Engineer: The target is tumor necrosis factor ligand superfamily member 4, or OX40 ligand, and the binder is a nanobody.

Target sequence: MLEFTEPISGRGSAFSGPGAEMEAKKQEVPPQYPPIQSIRVQFTRCENEKGCIITSPNNEETMKVQDNSIIINCDGFYLISLKGYFSEELSLSLYYRKGRKPLFSLSKVTSVDSIGVAYLAFKDKVYFNVTTHSTSYKDIQVNGGELILIHQNPGGFCAY

Starting nanobody: QVQLQESGGGLVQAGGSLRLSCAASGNIFKFPHMGWYRQAPGKERELVASINFLGSTNYADSVKGRFTISRDNAKNTVYLQMNSLKPEDTAVYYCAATQGLVKIDKVLKEEDYDYWGQGTQVTVSS

A model of the two together, with the target as the first chain:
């Protein structure tokens, strides 16, 4: 495996070390780093006991939405960013696996703005559940609803 | 069911060393944060050391320079190397871990940990 050694660029510090000749490393190996797994989704229309609608607006994402869930293909730690404003008060949970506590829960809120880290594994599916406190509407509208997942540590198990 | 199990406790003379281990079983996931707490008789449980998934550490002032926390993510194990032990270090030592989402800007408190071990006794004699 080719190790990336940044030449201490004496170029910024007037260093004229041997780094200029280091391109002649003896090994040519194929890239060992799969594409970074990430996804940005919008979420809208939250409904009691059914969650929120998740859509991926960018076809260039390396992760996918299926059955209103983000599909986890690689084991590892994920940076998770969640933002949005709700038209009515709700309680919101982010799930990833049946039978486990949610990654994240908020009770009786009108907005969310959180960024954190969690561990997710192959075949996990990330999705919302909500509990509403008003019965006037079937759907609670979401302004600026955005959920971002970024896989943080390559080299774990992946299956596509 | 996630289970944390401490080991490595015991009786040691002042100035000695112990290495505590905490292994997780019953799951396939890794913890964003793991830590060690201790509780002496009649006192509140207090943080000893913590470590996140990137290897960043935090220590109580009373143990800095003497104790070292480390983790092995492949084995889902956290360690506490305790050197230069003092009688004041006598306590039950508890392993703790988080599972859920851990906010990047949050300073973790005792109530933020999701899983706790049963504890292992460390006794430092004069």
């Amino acid at each position: 495996m080719l190790e990336f050694t940044e030449p201490i660029s004496g170029r910024g510090s007037a260093f004229s070390g041997p780094g200029a000749e280091m391109e002649a490393k003896k090994q040519e190996v194929p890239p060992q780093y799969p594409p970074i797994q990430s996804i940005r989704v919008q979420f809208t229309r939250c409904e009691n006991e059914k969650g929120c609608i998740i859509t991926s607006p960018n076809n260039e994402e390396t992760m996918k939405v299926q059955d209103n869930s983000i599909i986890i293909n690689c084991d590892g730690f994920y940076l998770i960013s969640l933002k949005g404003y709700f038209s009515e008060e709700l309680s919101l949970s982010l799930y990833y696996r049946k039978g486990r506590k949610p990654l994240f829960s908020l009770s009786k809120v009108t907005s969310v703005d959180s960024i954190g880290v969690a561990y997710l594994a192959f075949k996990d599916k990330v999705y919302f559940n909500v509990t509403t406190h008003s019965t006037s509407y079937k759907d609670i509208q979401v302004n600026g609803g955005e959920l971002i997942l970024i896989h943080q540590n390559p080299g774990g198990f992946c299956a596509y | 069911q996630v289970q944390l199990q401490e080991s490595g406790g015991g009786l040691v003379q002042a100035g000695g060393s112990l290495r505590l281990s905490c292994a997780a079983s019953g799951n396939i996931f890794k913890f964003p944060h793991m830590g060690w707490y201790r509780q002496a008789p009649g006192k509140e449980r207090e943080l000893v050391a913590s470590i996140n998934f990137l290897g960043s550490t935090n220590y109580a002032d009373s143990v800095k320079g003497r104790f070292t926390i480390s983790r092995d993510n492949a084995k889902n194990t956290v360690y506490l190397q305790m050197n230069s032990l003092k009688p004041e270090d006598t306590a039950v030592y508890y392993c703790a871990a988080t599972q859920g989402l851990v906010k990047i800007d949050k300073v973790l408190k005792e109530e933020d940990y999701d899983y706790w071990g049963q504890g292992t006794q460390v006794t430092v004699s004069s």

How does the starting design sit?

Analyst: Its CDR3 runs along a target strand, with backbone hydrogen bonds from binder V102 to target V117 and from binder I104 to target I115. Binder L101 lies against target I80, L103, F104 and G116, and also bonds to the backbone of L103. Nearby, F29, K30 and P32 of CDR1 and F53 of CDR2 cover a patch formed by target F77, V117 and Y119. Binder Q99 hydrogen-bonds to target Y96, and binder D114 forms a salt bridge with target K101.

Numbering is sequential along each chain, with no antibody scheme. All structures and binding effects here are computed judgments of a modelled interface, not measurements.

Engineer: The first round makes the replacements F29E/K30F/L101H in the nanobody. What happens?

Analyst: Predicted affinity decreases sharply. The variant cannot be placed reliably, so its new contacts are unknown. F29 and K30 originally meet target Y119, and L101 occupies a hydrophobic site. The more polar histidine may suit that site poorly, but any of the replacements could be responsible.

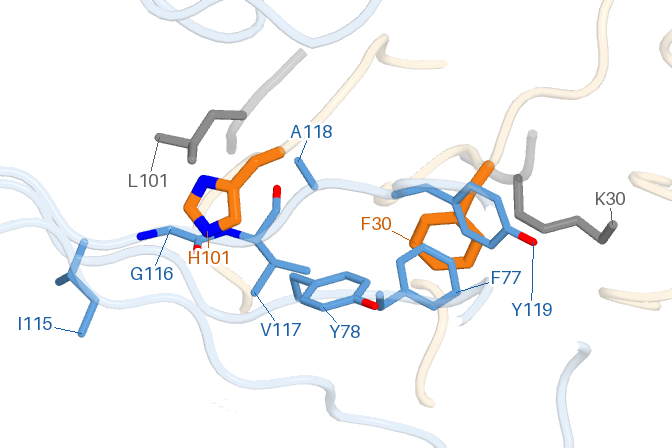
L101H and K30F are laid onto the earlier pose near target F77, V117 and Y119, with old side chains gray, new ones orange and target residues blue. Only one of the repeated predictions is pictured each time, with dashes for its possible hydrogen bonds; only those that persist from model to model count as bonds in the text.

Engineer: What about F53N/G100Y, in CDR2 and CDR3?

Analyst: It is a poorer predicted binder, with an uncertain pose. Asparagine removes the ring that covers target F77 and V117. Binder G100 only grazes target L103 and V117, but a tyrosine there needs much more room and restricts the backbone. Either could matter.

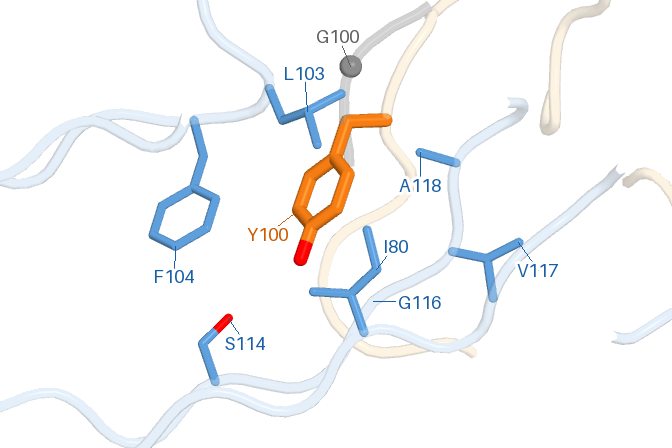
G100Y is shown with target L103, F104, V117 and A118.

Engineer: How does K30H/L101I/D114E fare?

Analyst: It is a predicted loss, and no dependable pose emerges. Even conservative replacements change geometry. Isoleucine branches closer to the backbone than leucine, which might disturb the fit against target L103 and F104. Glutamate lengthens the side chain that pairs with target K101, while histidine alters the contact with target F77 and Y119.

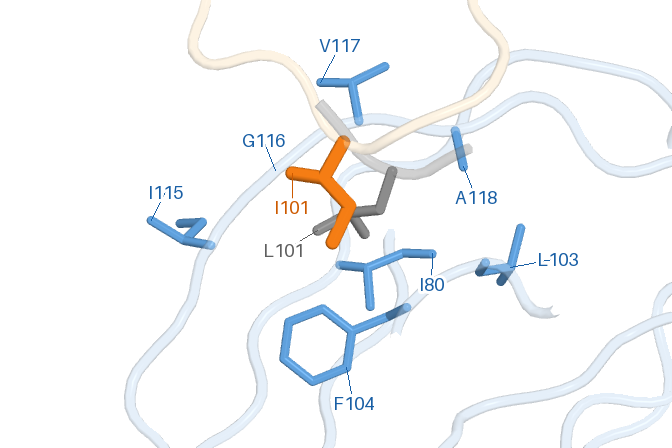
L101I is laid onto the earlier pose beside target I80, L103, F104 and G116.

Engineer: And I28W/F53Q, in CDR1 and CDR2?

Analyst: That pair is predicted to be damaging, and the binder's placement is unclear. I28 only brushes target Y119, so tryptophan adds bulk at the margin. Glutamine, like asparagine earlier, puts a polar amide where F53 meets target F77 and V117. I suspect that patch prefers a nonpolar partner, though neither round isolates the position.

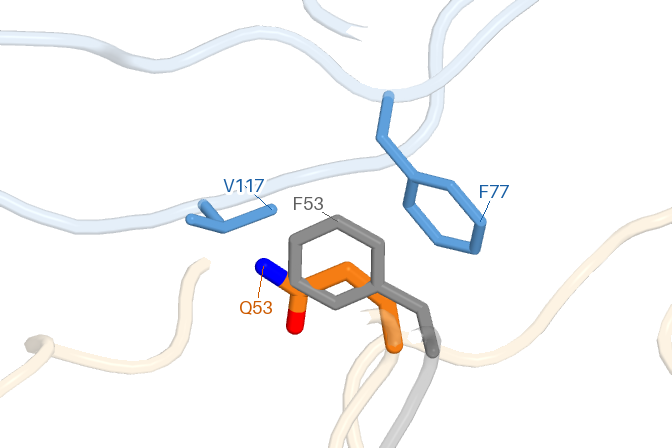
F53Q is shown beside target F77 and V117.

Engineer: The next round touches each CDR with F31L/F53Y/V102Q. What is the result?

Analyst: It gives a large predicted loss, with no trustworthy pose to inspect. F31 has only a marginal contact with target F77. Tyrosine keeps the ring at 53 but adds a hydroxyl to accommodate. Glutamine at 102 could still make the backbone bond to target V117, but valine favors an extended strand, so the replacement may weaken that pairing indirectly.

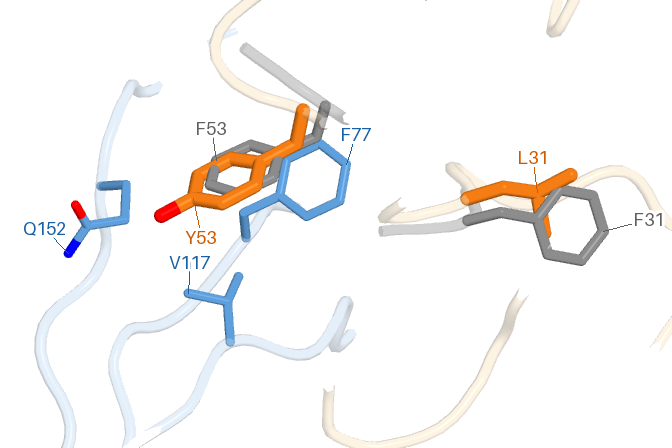
F53Y and F31L appear with target F77, V117 and Q152.

Engineer: What does N27H/I28L do at the start of CDR1?

Analyst: It is predicted to be tolerated, with essentially no change. N27 and I28 skim target R100 and Y119, respectively, and neither new residue keeps a consistent contact. Little seems to be lost or added. The starting sequence remains the working design.

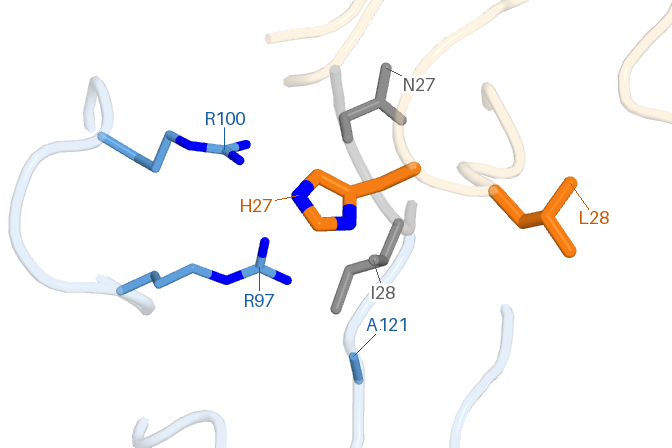
I28L and N27H are shown near target R97, R100 and A121.

Engineer: How about L101R/V102F, side by side in CDR3?

Analyst: Predicted affinity decreases, and the pose is unresolved. Arginine brings a charge to the site lined by target I80, L103 and F104, where burying it would probably be costly. Phenylalanine also adds bulk where the binder's backbone pairs with target V117.

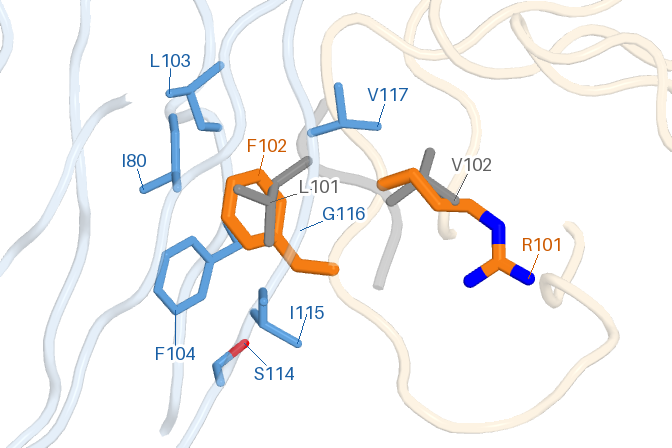
V102F and L101R appear with target I80, L103, F104 and V117.

Engineer: What comes of L54R/L101F, in CDR2 and CDR3?

Analyst: This is a better predicted binder and becomes the working design. L54 has no lasting target contact, whereas R54 hydrogen-bonds to target Q152. F101 keeps leucine's contacts, including the backbone bond to target L103, and also reaches target S114 and I115. A broad nonpolar ring plausibly fills this site more completely. The gain comes despite losing the bond from binder Q99 to target Y96, and the credit belongs to the pair.

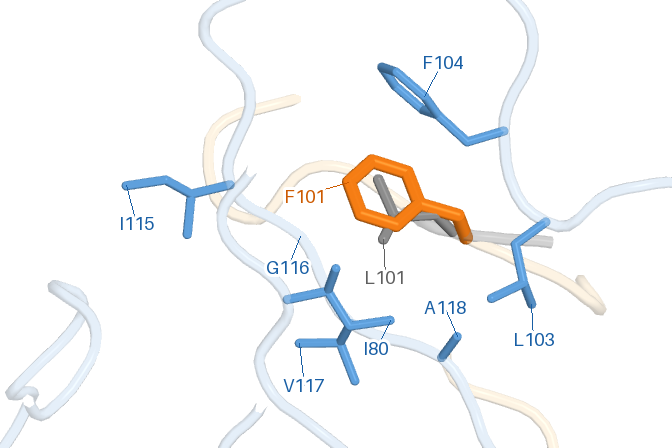
L101F is shown among target I80, L103, F104, I115 and G116.

Engineer: On that new background, what does F101N/V102M do?

Analyst: Predicted affinity falls steeply, and the modelled placement becomes unreliable. A small polar asparagine is unlikely to replace the ring's broad contact with target I80, L103 and F104. Methionine also removes the strand-favoring valine opposite target V117, so the cause is not isolated.

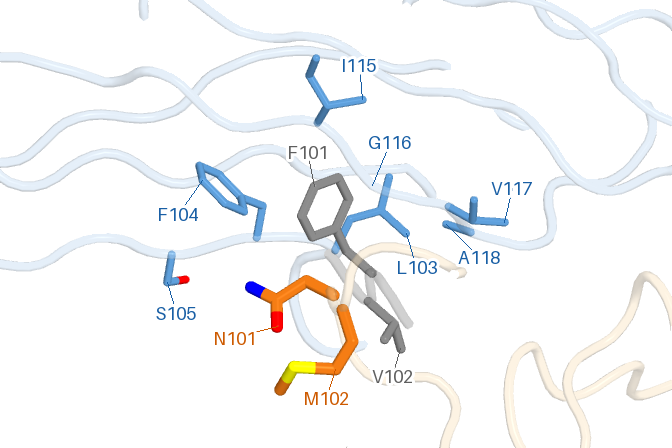
F101N and V102M are laid onto the earlier pose near target L103, F104, G116 and V117.

Engineer: And F53M/I104L, which keeps both positions hydrophobic?

Analyst: It is a much poorer predicted binder. M53 meets target F77, V117 and Q152, just as F53 does in the working design. L104 retains the backbone bond to target I115 and the contacts with I115 and G116, and adds target L79. These contacts do not explain the loss. Side-chain shape may matter even when the neighbors are retained.

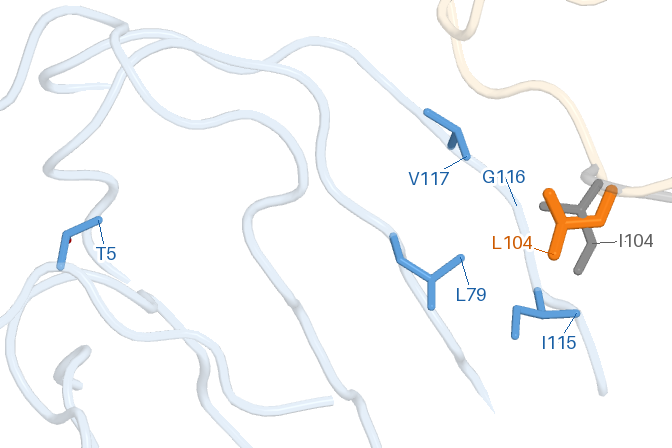
I104L is shown with target L79, I115, G116 and V117.

Engineer: What happens with F29D/K30P in CDR1?

Analyst: Predicted affinity increases substantially, and both replacements join the working design. Going into this round, F29 merely grazes target R100. D29 forms salt bridges with target R97 and R100 and lies against Y119. P30 keeps lysine's contacts with target F77 and Y119, and binder N27 gains a backbone hydrogen bond to target R100.

An acid complements those arginines, while proline removes a nearby positive charge and may stiffen the loop. Their contributions are not separated. The first round also has an acid at 29 and loses, so side-chain length or the accompanying replacements probably matter too.

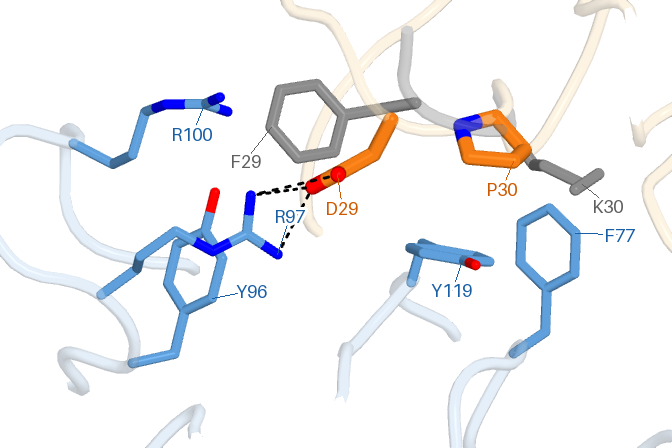
F29D and K30P appear with target F77, R97, R100 and Y119.

Engineer: How does Q99S/K109E in CDR3 compare?

Analyst: Predicted affinity is about the same. Neither position holds a regular target contact before or after, Q99 having already lost its bond to target Y96. That may be why even a charge reversal at 109 is tolerated. The pair is not carried forward.

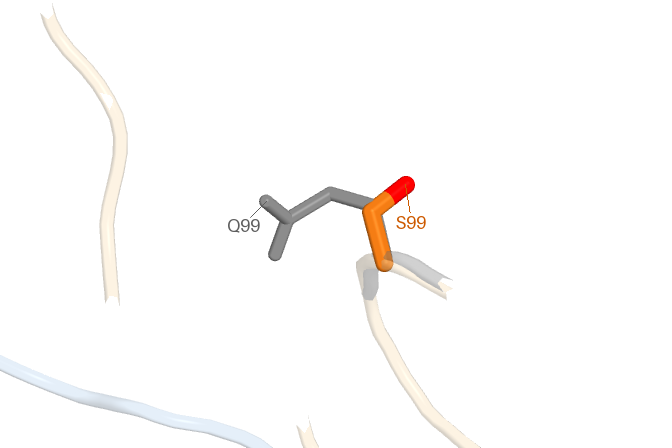
Q99S is shown, with no target residue close enough to draw.

Engineer: Back in CDR1, what does D29S/P32F do?

Analyst: It is predicted to be severely damaging, and the pose is left in doubt. Serine lacks the charge that pairs D29 with target R97 and R100. Phenylalanine puts a bulky ring where the compact P32 rests on target F77, and may reshape the loop.

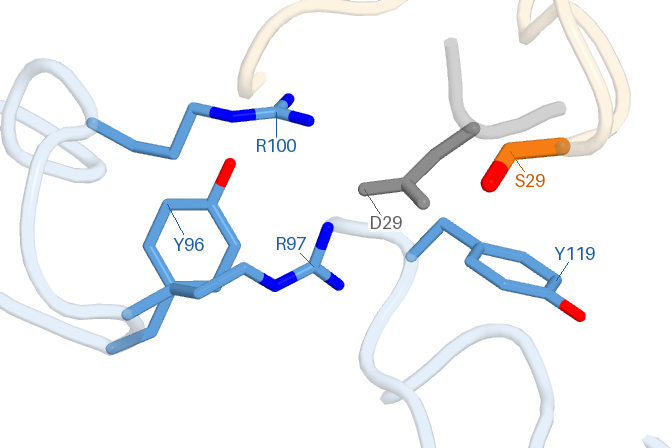
D29S is shown near target Y96, R97, R100 and Y119.

Engineer: What about H33Q/T98I/Q99S, in CDR1 and CDR3?

Analyst: That combination is predicted to be advantageous and becomes the working design. None of these positions engages the target consistently, before or after. Elsewhere, binder N27 gains a further hydrogen bond to target R100. The replacements may adjust how the loops are supported, but their own contacts do not explain the gain.

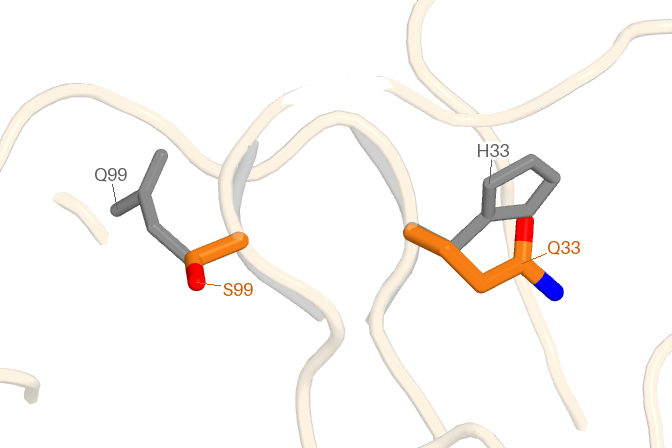
Q99S and H33Q are shown, with no target residue close enough to draw.

Engineer: How does D29P/F31Y/G100V fare?

Analyst: Predicted affinity decreases greatly. P29 still meets target Y119, but the salt bridges to R97 and R100 vanish, as does a bond from binder N27 to R100. Y31 only brushes target F77, as F31 does. V100 rests on target L103, where glycine merely skims V117 and A118. That added contact probably cannot offset the lost charge pairing.

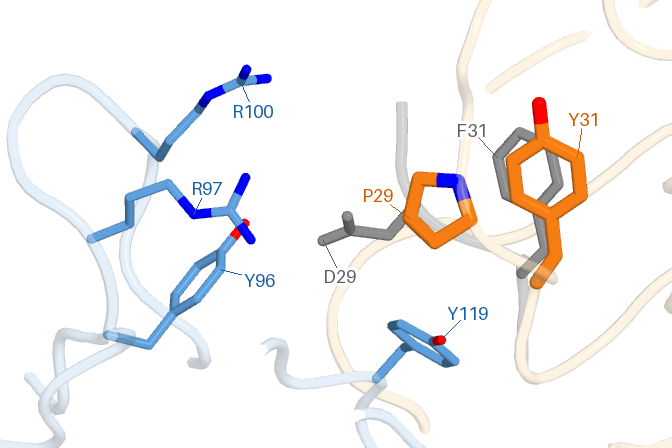
D29P and F31Y appear with target Y96, R97, R100 and Y119.

Engineer: And D29F/I104V?

Analyst: The result is a large predicted loss. F29 lies against target Y119 and A121, but the salt bridges and a bond from binder N27 to target R100 again disappear. The shorter V104 keeps its backbone bond and its contacts with target I115 and G116, but misses L79, which I104 reaches in the working design. Both may contribute.

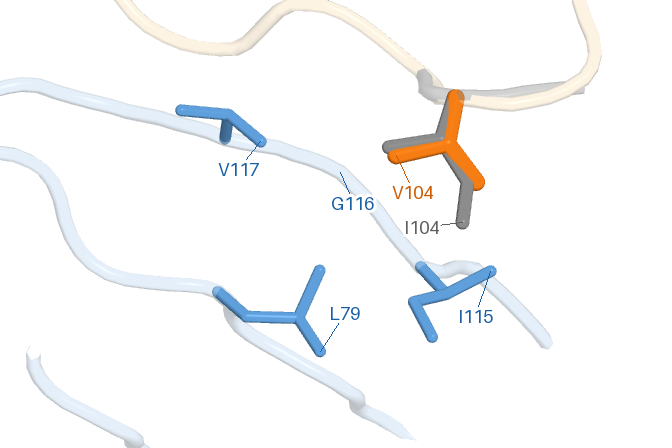
I104V is shown with target L79, I115, G116 and V117.

Engineer: Which design is best overall, and what does this target want?

Analyst: The best carries F29D/K30P/H33Q/L54R/T98I/Q99S/L101F. It is a far better predicted binder than the start, with a confidently modelled interface.

Final nanobody: QVQLQESGGGLVQAGGSLRLSCAASGNIDPFPQMGWYRQAPGKERELVASINFRGSTNYADSVKGRFTISRDNAKNTVYLQMNSLKPEDTAVYYCAAISGFVKIDKVLKEEDYDYWGQGTQVTVSS

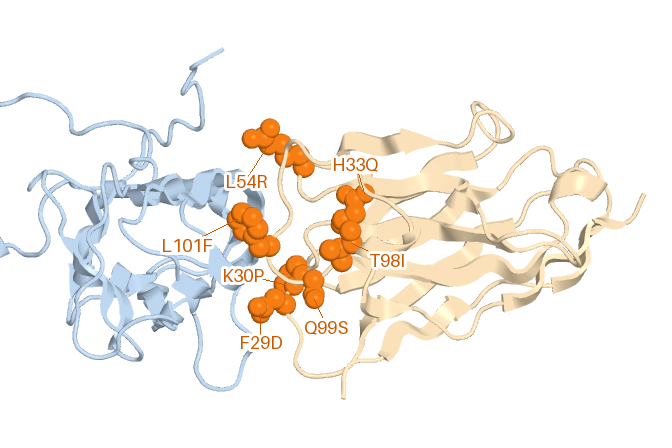
The final complex shows the target in pale blue, the binder in pale orange and the side chains that differ from the start as orange spheres.

The predictions favor a CDR3 that pairs with the target strand at I115 and V117 through binder I104 and V102, with a broad nonpolar ring at 101 against target I80, L103 and F104. They favor covering target F77 and Y119 with prolines at 30 and 32, joined at F77 by phenylalanine at 53. At the edges, aspartate at 29 pairs with target R97 and R100, supported by binder N27, while binder R54 bonds to target Q152.

Because every round combines replacements, the cautions are inferences. The predictions argue against polar side chains at 53 or 101, a side chain at 100, and giving up the aspartate at 29. Even hydrophobic substitutes at 53, 102 and 104 appear only in predicted losses, so those side chains are best kept as they are.